Reading mutations in a nanobody designed against chorismate mutase

The starting design is a 113-residue nanobody modelled against a helical surface of chorismate mutase from Pseudomonas. All structures and binding outcomes here come from a structure prediction model; none is measured in an assay.

Target sequence: MNAIKPALQCANLQDIRQGIDHLDRQLVELLAARLTYVQAATRFKANLQAIPAPERVSAMLEERRLWAADAGLPVDETEEFFGDLIHWFINLQINHWHTLHLQEAQP

Starting nanobody: EVQLVESGGGVVQPGGSLRLSCVASRIRISIIVMAWYRQTPGNQRDWLATIFLDGSTDYADSVKGRFTVSRDNAKNTVYLQMNSLRPEDTALYYCRDFSGLYWGQGTLVTVSS

Here is the predicted structure of the unmutated complex.
């Protein structure tokens, strides 16, 4: 893959910024991929009220806390980040459902 | 965490108009599907209008043509323009983050002569 310097081997701020920019591009691509699944999920929702799945969200956030701990990230802050991400993507799913409104609900 | 504050209610004569405001905090309404509801004493909350992320809107039959929902993302505010008001529109009006579980305190609209 690309020749981004390991963080501890960066010699200056330009090296650091290149590393961060590389990672941020990958994060954007992962968010876009995540969105495709979130939109695809509308085919399995019986109605608009089914989209904000709160029990599923709670389970996801508990699991994200475990992943944060394993990765060495601040646990509470990482959970808050994923909470906001999930809330945003739930609204993208609702909007996508609305777009499909005229084409009949999917099982 | 999300806080929604409705305002603009008051007393108006039949046929009159009011504009309600809903100011959001701790969340950006540009990424949230927003809705308006109303409630009369002893009844459940009735859905009135929804504004989606792309700006498209949907309305309950009882208010279609009379009410218009809109948003101003820069002010983080959702509006409900209510025209040709009738006594049966008297109610406590709420805005809602459609995906959320919480309601604000509401703003009272009274239509009477």
């Amino acid at each position: 893959m690309n020749a981004i310097k390991p963080a501890l081997q960066c010699a200056n701020l330009q090296d650091i910024r290149q590393g961060i920019d590389h990672l941020d591009r990958q994060l954007v691509e992962l968010l876009a991929a995540r969105l495709t699944y979130v939109q695809a999920a509308t085919r399995f929702k019986a109605n608009l009220q089914a989209i904000p799945a709160p029990e599923r969200v709670s389970a996801m956030l508990e699991e994200r806390r475990l992943w944060a701990a394993d990765a060495g990230l601040p646990v509470d802050e990482t959970e808050e980040f994923f909470g906001d991400l999930i809330h945003w993507f739930i609204n993208l799913q609702i909007n996508h459902w609305h777009t499909l409104h005229l084409q009949e609900a999917q099982p | 965490e999300v806080q929604l504050v409705e305002s603009g209610g008051g007393v108006v004569q039949p046929g009159g108009s009011l504009r309600l405001s809903c100011v959001a905090s701790r969340i950006r309404i540009s990424i949230i599907v927003m809705a308006w509801y109303r409630q009369t004493p002893g009844n459940q909350r009735d859905w009135l209008a929804t504004i989606f992320l792309d700006g498209s809107t949907d309305y309950a039959d009882s208010v279609k043509g009379r009410f218009t929902v809109s948003r101003d993302n820069a002010k983080n505010t959702v509006y409900l323009q209510m025209n040709s008001l009738r006594p049966e529109d008297t109610a406590l009006y709420y805005c809602r983050d459609f995906s959320g579980l919480y309601w604000g305190q509401g703003t009272l609209v009274t239509v009477s002569s």

Numbering is sequential along each chain. In the nanobody's CDR1, Ile31 rests on target Trp88, Ile32 meets target His87 and Asn91, and Val33 touches target Ile94 and makes a backbone hydrogen bond to Asn91. In CDR2, Phe52 lies against target Ile94 and His98, Leu53 covers target Asn91, Leu92 and Asn95 with a backbone hydrogen bond to the last, and Ser56 hydrogen-bonds to His98. In CDR3, Asp97 hydrogen-bonds to target His87, Phe98 contacts target Leu48 and Ile94, and Ser99 hydrogen-bonds to His87 and Asn91.

All mutations are in the nanobody. Each design is compared with the parent sequence, the best so far, and replaces it only if predicted binding improves.

What does L53M + S99N do to the starting design?

Result: Predicted binding is much weaker. The model cannot place this nanobody reliably, so its contacts are unknown. Methionine is more flexible than the leucine that covers target Leu92, and asparagine needs more room than serine beside target His87 and Asn91. Either could be responsible.

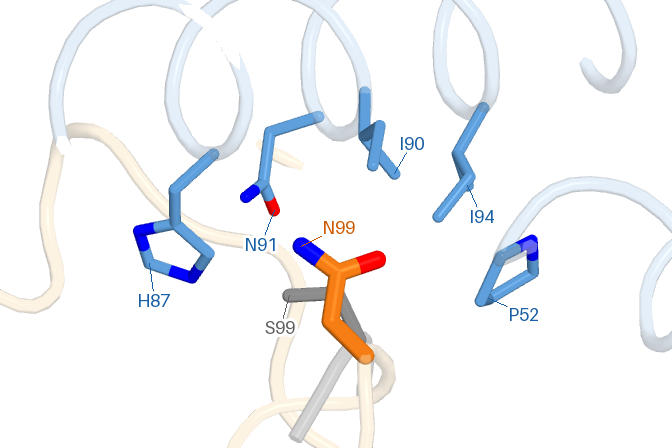
S99N is shown near target His87, Ile90 and Asn91, with the old side chain gray, the new one orange and target residues blue, as in all close-ups. Dashes in these pictures mark polar contacts in a single prediction; the text goes by what most predictions agree on, which may be fewer bonds.

How does R28S + I29L fare?

Result: The pair is predicted to impair binding, and the binding mode becomes uncertain. Neither original CDR1 residue touches the target consistently, so contacts do not explain the loss. An effect on loop shape is possible.

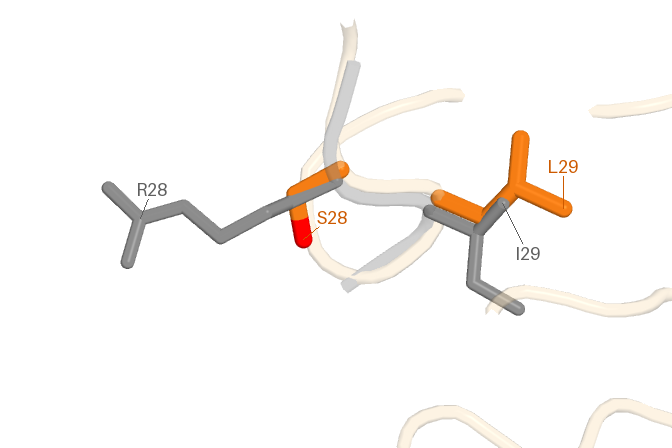
R28S + I29L is shown, with no target residue near enough to draw.

What follows from I32L + L53F?

Result: This design is predicted to bind more weakly, with no dependable placement. Both positions stay hydrophobic, but leucine branches differently against target His87 and Asn91, and phenylalanine brings a broad ring toward target Leu92 and Asn95. Shape may matter more here than hydrophobicity.

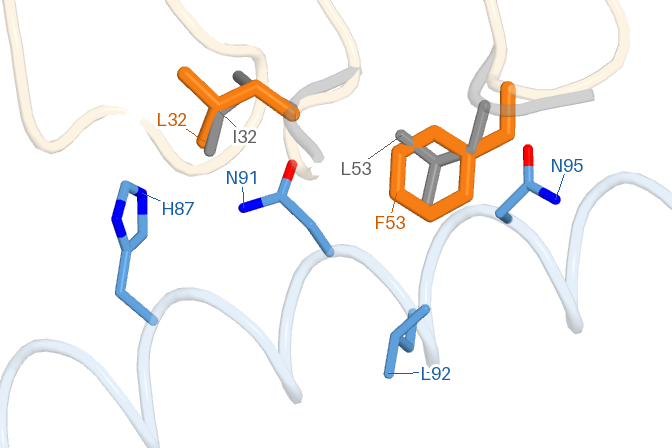
I32L + L53F is shown with target His87, Asn91, Leu92 and Asn95.

What is the effect of D54N + S99G?

Result: It is predicted to be about neutral, so the parent sequence stays. Like the aspartate, CDR2 Asn54 only grazes the target. Gly99 gives up the hydrogen bonds to target His87 and Asn91, while nanobody Phe98 gains contact with target Gln49 and nanobody Leu101 with target Pro52 and Pro54. The new contacts may offset the lost bonds.

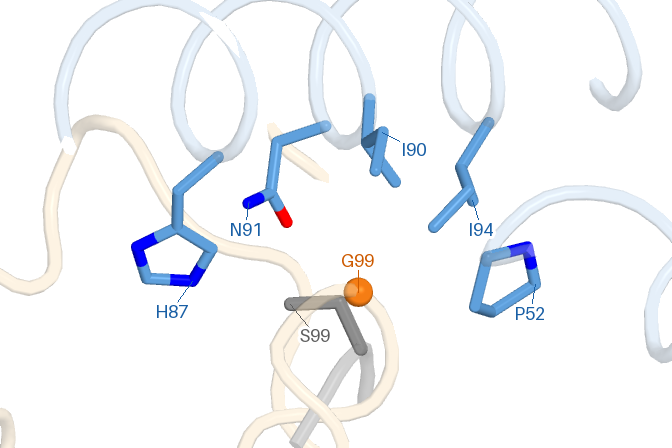
S99G is shown among target Pro52, His87, Ile90, Asn91 and Ile94.

How does F52I + S99D compare with the parent sequence?

Result: Predicted binding is far weaker, and the model settles on no clear arrangement. Isoleucine removes the ring that lies against target Ile94 and His98. Aspartate puts a charge near hydrophobic target Ile90, where it may be costly to bury.

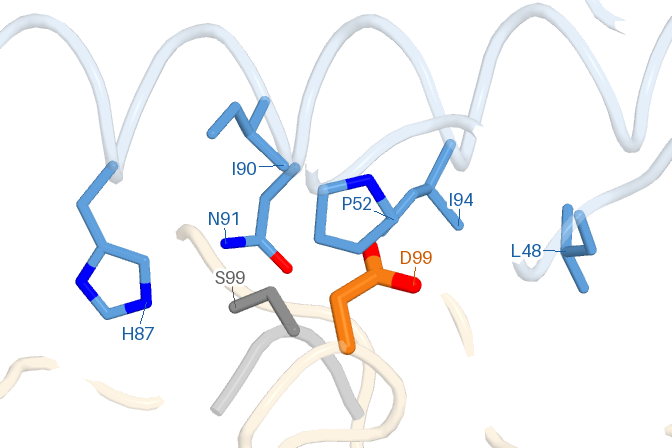
S99D, overlaid on the parent's pose, is shown with target Leu48, His87, Ile90, Asn91 and Ile94.

What happens with S56A + D97Q?

Result: These mutations are predicted to be strongly deleterious, leaving no trustworthy pose. Both original residues hydrogen-bond to target histidines, Ser56 to His98 and Asp97 to His87. Alanine's side chain cannot do so, and glutamine is longer than aspartate and uncharged. Their separate costs are unknown.

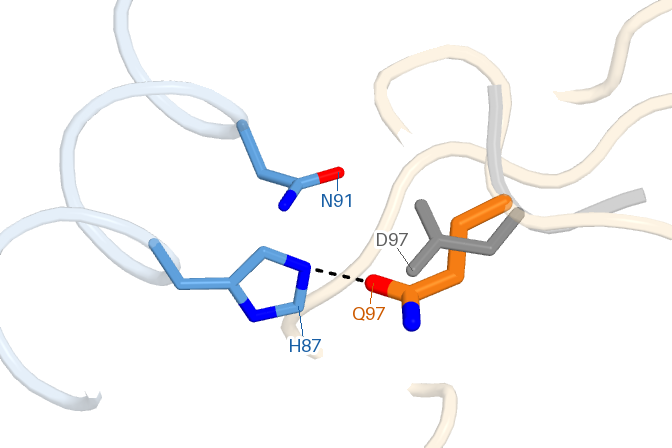
D97Q is shown beside target His87 and Asn91.

What does S56I + S99L do?

Result: The nanobody is predicted to bind more weakly, and its position is unresolved. Bulky hydrophobic groups replace serines that hydrogen-bond to target His98, His87 and Asn91. Since glycine is tolerated at nanobody position 99, crowding seems likelier there than a need for the hydroxyl.

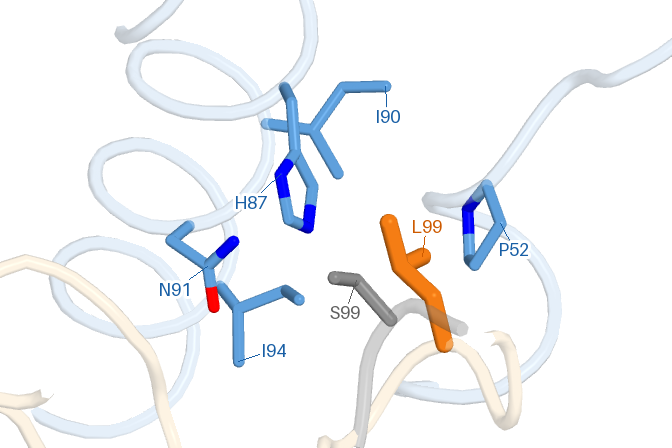
S99L is shown near target His87, Ile90, Asn91 and Ile94.

How does I27V + F52T turn out?

Result: It is predicted to impair binding severely, and no reliable complex emerges. CDR1 Ile27 only brushes target His87, whereas nanobody Phe52 covers target Ile94 and His98. Losing the ring is the more obvious suspect, though neither mutation is tested alone.

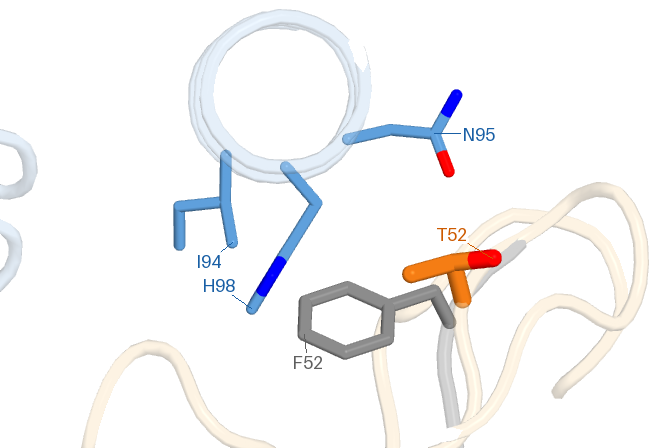
F52T is shown with target Ile94, Asn95 and His98.

What is predicted for L53W + S56N?

Result: Predicted binding is much weaker, with an uncertain pose. Tryptophan may be too large for the leucine's place against target Asn91, Leu92 and Asn95. Asparagine remains polar but may not reproduce the serine's bond to target His98.

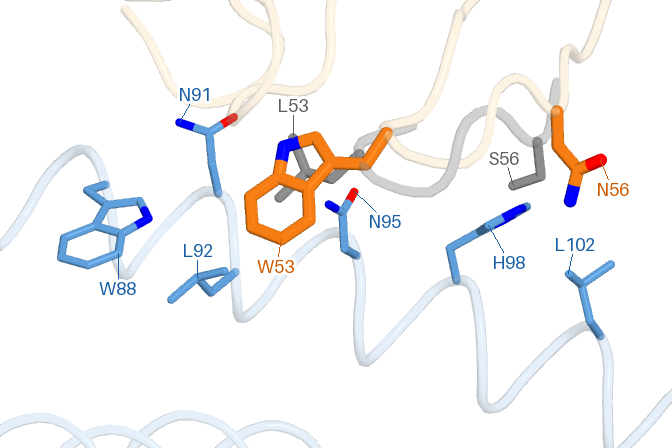
L53W + S56N is shown near target Trp88, Leu92, Asn95 and His98.

What comes of I32T + S99A?

Result: Predicted binding is stronger, and this design becomes the parent sequence. Thr32 keeps the contacts with target His87 and Asn91, polar neighbours that may suit its hydroxyl. Ala99 trades the serine's hydrogen bonds for contact with target Ile90, a plausible partner for a methyl group. Nanobody Asp97 now also leans on His87, and nanobody Phe98 reaches target Gln49 and Pro52. The gain belongs to the pair.

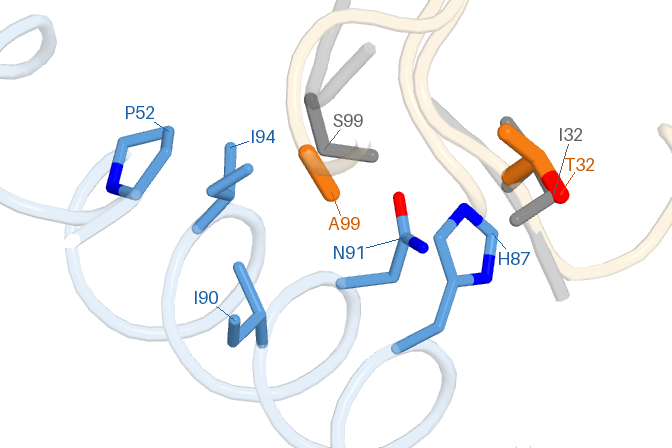
I32T + S99A is shown with target His87, Ile90, Asn91 and Ile94.

How does T32V + V33T affect this parent sequence?

Result: The exchange is predicted to be strongly deleterious. Both positions keep their contacts, and nanobody Phe52 gains target Leu48. However, nanobody Ile31 leaves target Trp88, Leu53 loses its backbone bond to target Asn95, and Leu101 leaves target Pro52. Valine and threonine are similar in shape, so hydroxyl placement may matter: it moves away from polar His87 and Asn91 toward hydrophobic Ile94.

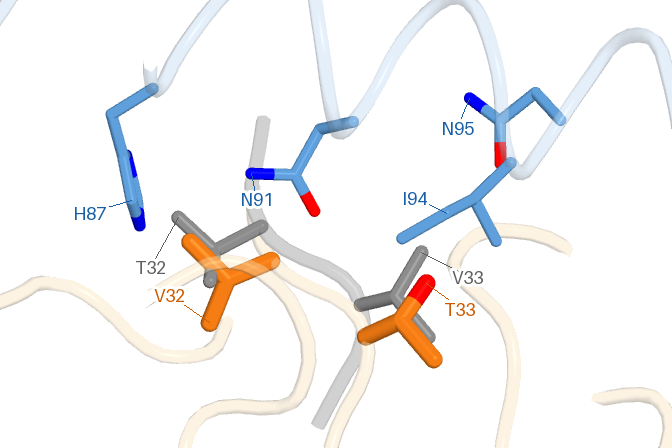
T32V + V33T is shown beside target His87, Asn91, Ile94 and Asn95.

What does L53N + S56I change?

Result: Predicted binding is weaker. Nanobody Asn53 keeps the backbone bond to target Asn95 but loses the leucine's close fit against Asn91, Leu92 and Asn95. Ile56 touches target His98 without hydrogen-bonding to it. The backbone bond alone seems insufficient at position 53.

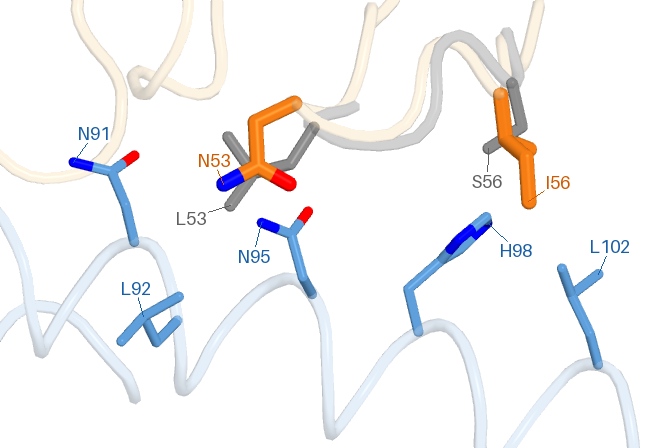
L53N + S56I is shown with target Asn91, Leu92, Asn95, His98 and Leu102.

How does F98I + L101Q perform?

Result: The pair is predicted to improve binding and is carried forward. In CDR3, Ile98 keeps target Leu48 and Ile94, both natural partners for an aliphatic side chain, but gives up target Gln49 and Pro52. Gln101 meets target Pro52 and Pro54 just as leucine does. With no added contacts, the reason for the gain is unclear.

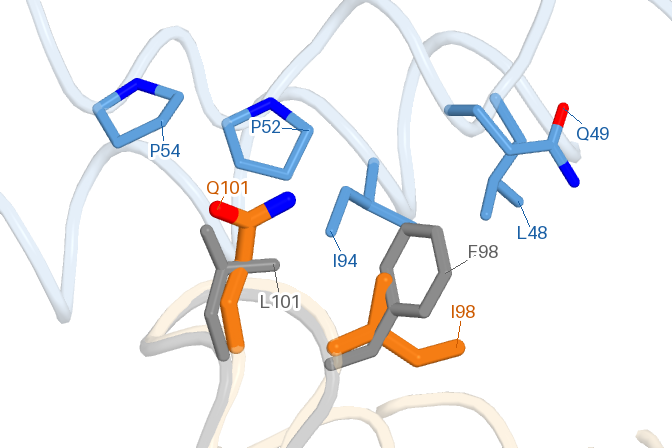
F98I + L101Q is shown near target Leu48, Gln49, Pro52, Pro54 and Ile94.

What is the outcome of I27V + D97E?

Result: This design is predicted to bind more weakly. Nanobody Ile27 rests on target His87 in the current parent, and the shorter valine scarcely reaches it. Glu97 preserves the aspartate's contacts with His87, but a salt bridge between nanobody Arg26 and target Asp84 disappears. The cost may lie in a loosened CDR1.

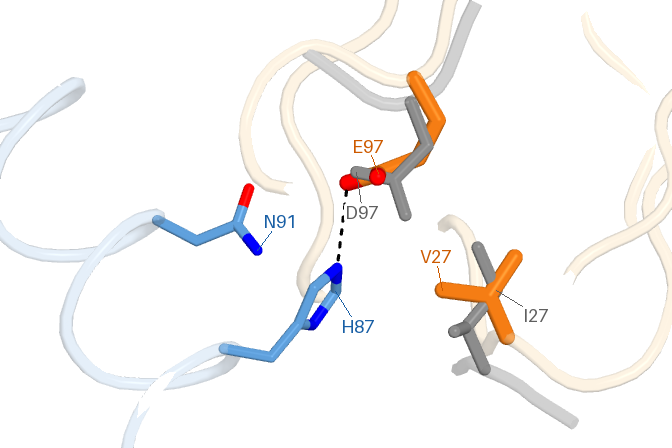
I27V + D97E is shown beside target His87 and Asn91.

What about I31F + L53F?

Result: These mutations are predicted to impair binding. Nanobody Phe31 makes a backbone hydrogen bond to target Asn91 but loses target Trp88. Phe53 still covers target Asn91, Leu92 and Asn95, yet lacks the backbone bond to Asn95. The larger rings may shift both loops.

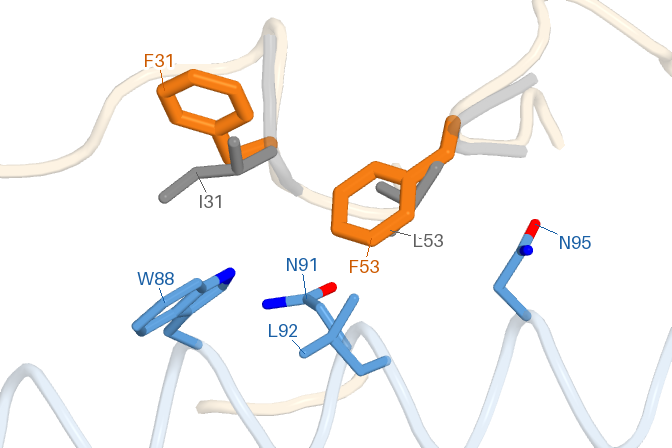
I31F + L53F is shown with target Trp88, Asn91, Leu92 and Asn95.

How does I31V + T32Y compare?

Result: Predicted binding is far weaker. Nanobody Val31 only skims target Trp88, which Tyr32 now reaches along with His87 and Asn91. Nanobody Val33 gains target Asn95, and Asp97 bonds to Asn91. In CDR2, though, Phe52 loses target Ile94 and Leu53 loses Asn91 and Leu92. The tyrosine may lever CDR2 off its hydrophobic partners.

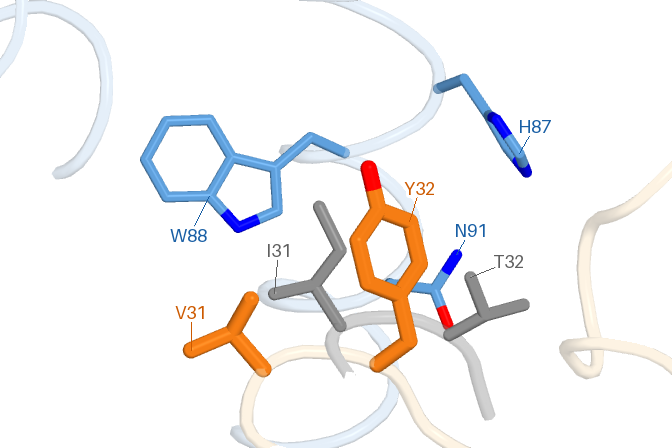
I31V + T32Y is shown near target His87, Trp88 and Asn91.

What does T32Y + A99V do?

Result: It is predicted to be strongly deleterious, and the model finds no convincing placement. Both mutations add bulk, tyrosine by target His87 and Asn91 and valine by target Ile90. Crowding would fit the other large replacements at these positions.

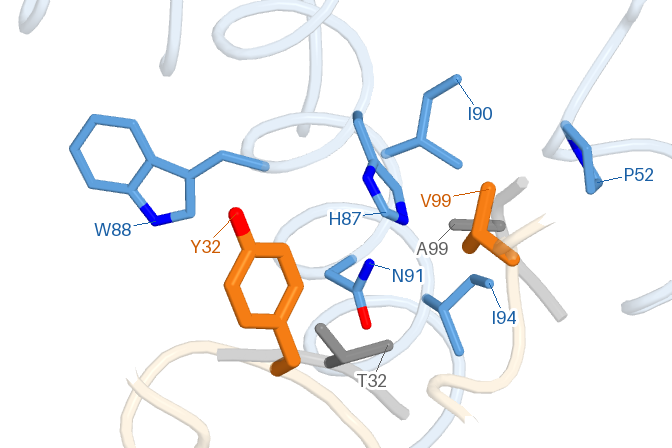
T32Y + A99V is shown with target His87, Trp88, Ile90 and Asn91.

What is the effect of D54G + S56D?

Result: The pair is predicted to be beneficial and is kept. In CDR2, Gly54 loses a marginal contact with target Asn95, and Asp56 replaces the hydrogen bond to target His98 with light contact to His98 and Leu102. Nanobody Ala99 gains target Asn91 as Leu53 loses it. These contacts do not explain the gain, although glycine may relax the loop.

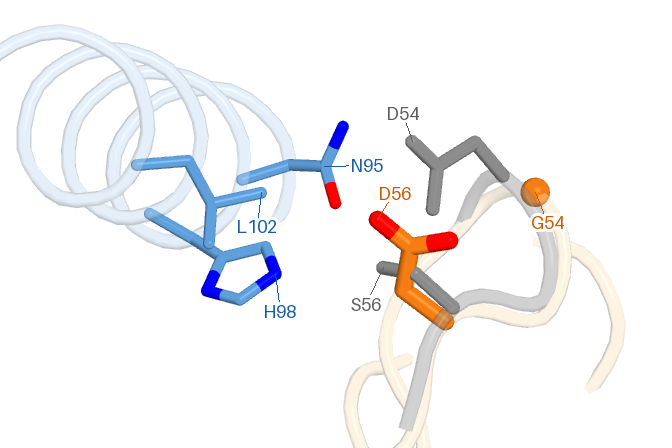
D54G + S56D is shown beside target Asn95, His98 and Leu102.

This design is the best overall, carrying I32T + D54G + S56D + F98I + S99A + L101Q. Its predicted binding is much stronger than the starting design's, with moderate confidence in the modelled interface.

Final nanobody: EVQLVESGGGVVQPGGSLRLSCVASRIRISITVMAWYRQTPGNQRDWLATIFLGGDTDYADSVKGRFTVSRDNAKNTVYLQMNSLRPEDTALYYCRDIAGQYWGQGTLVTVSS

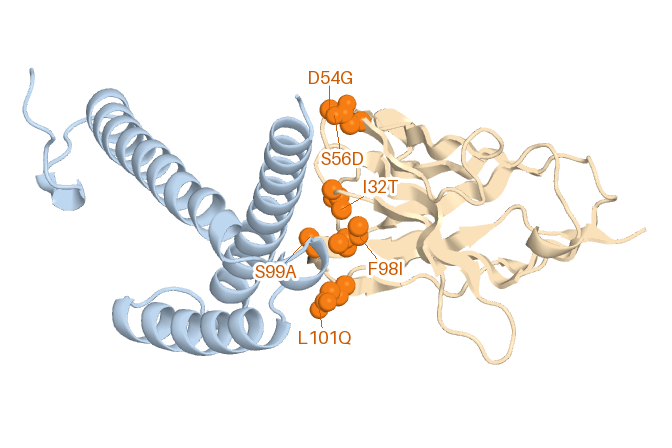
The final complex shows the target in pale blue and the nanobody in pale orange, with side chains that differ from the start as orange spheres.

What does this target want from a binder? The predictions favor a close fit along its helix from His87 to His98, although paired mutations make each single preference an inference. In the nanobody's CDR1, they favor isoleucines at 27 and 31 against target His87 and Trp88, a small polar threonine at 32 by target His87 and Asn91, and valine at 33 against target Ile94. In CDR2, they favor aromatic Phe52 over target Leu48, Ile94 and His98, and aliphatic Leu53 on target Leu92 and Asn95. The backbone bonds from nanobody positions 33 and 53 persist, while Gly54 and Asp56 are favored together despite little contact.

In the nanobody's CDR3, the predictions favor Asp97 bonded to target His87, hydrophobic Ile98 on target Leu48 and Ile94, a very small residue such as Ala99 by target Ile90, and Gln101 at target Pro52 and Pro54. They disfavor bulk at nanobody positions 32 and 99, rings at 31 and 53, loss of the ring at 52, and a hydroxyl moved from 32 to 33.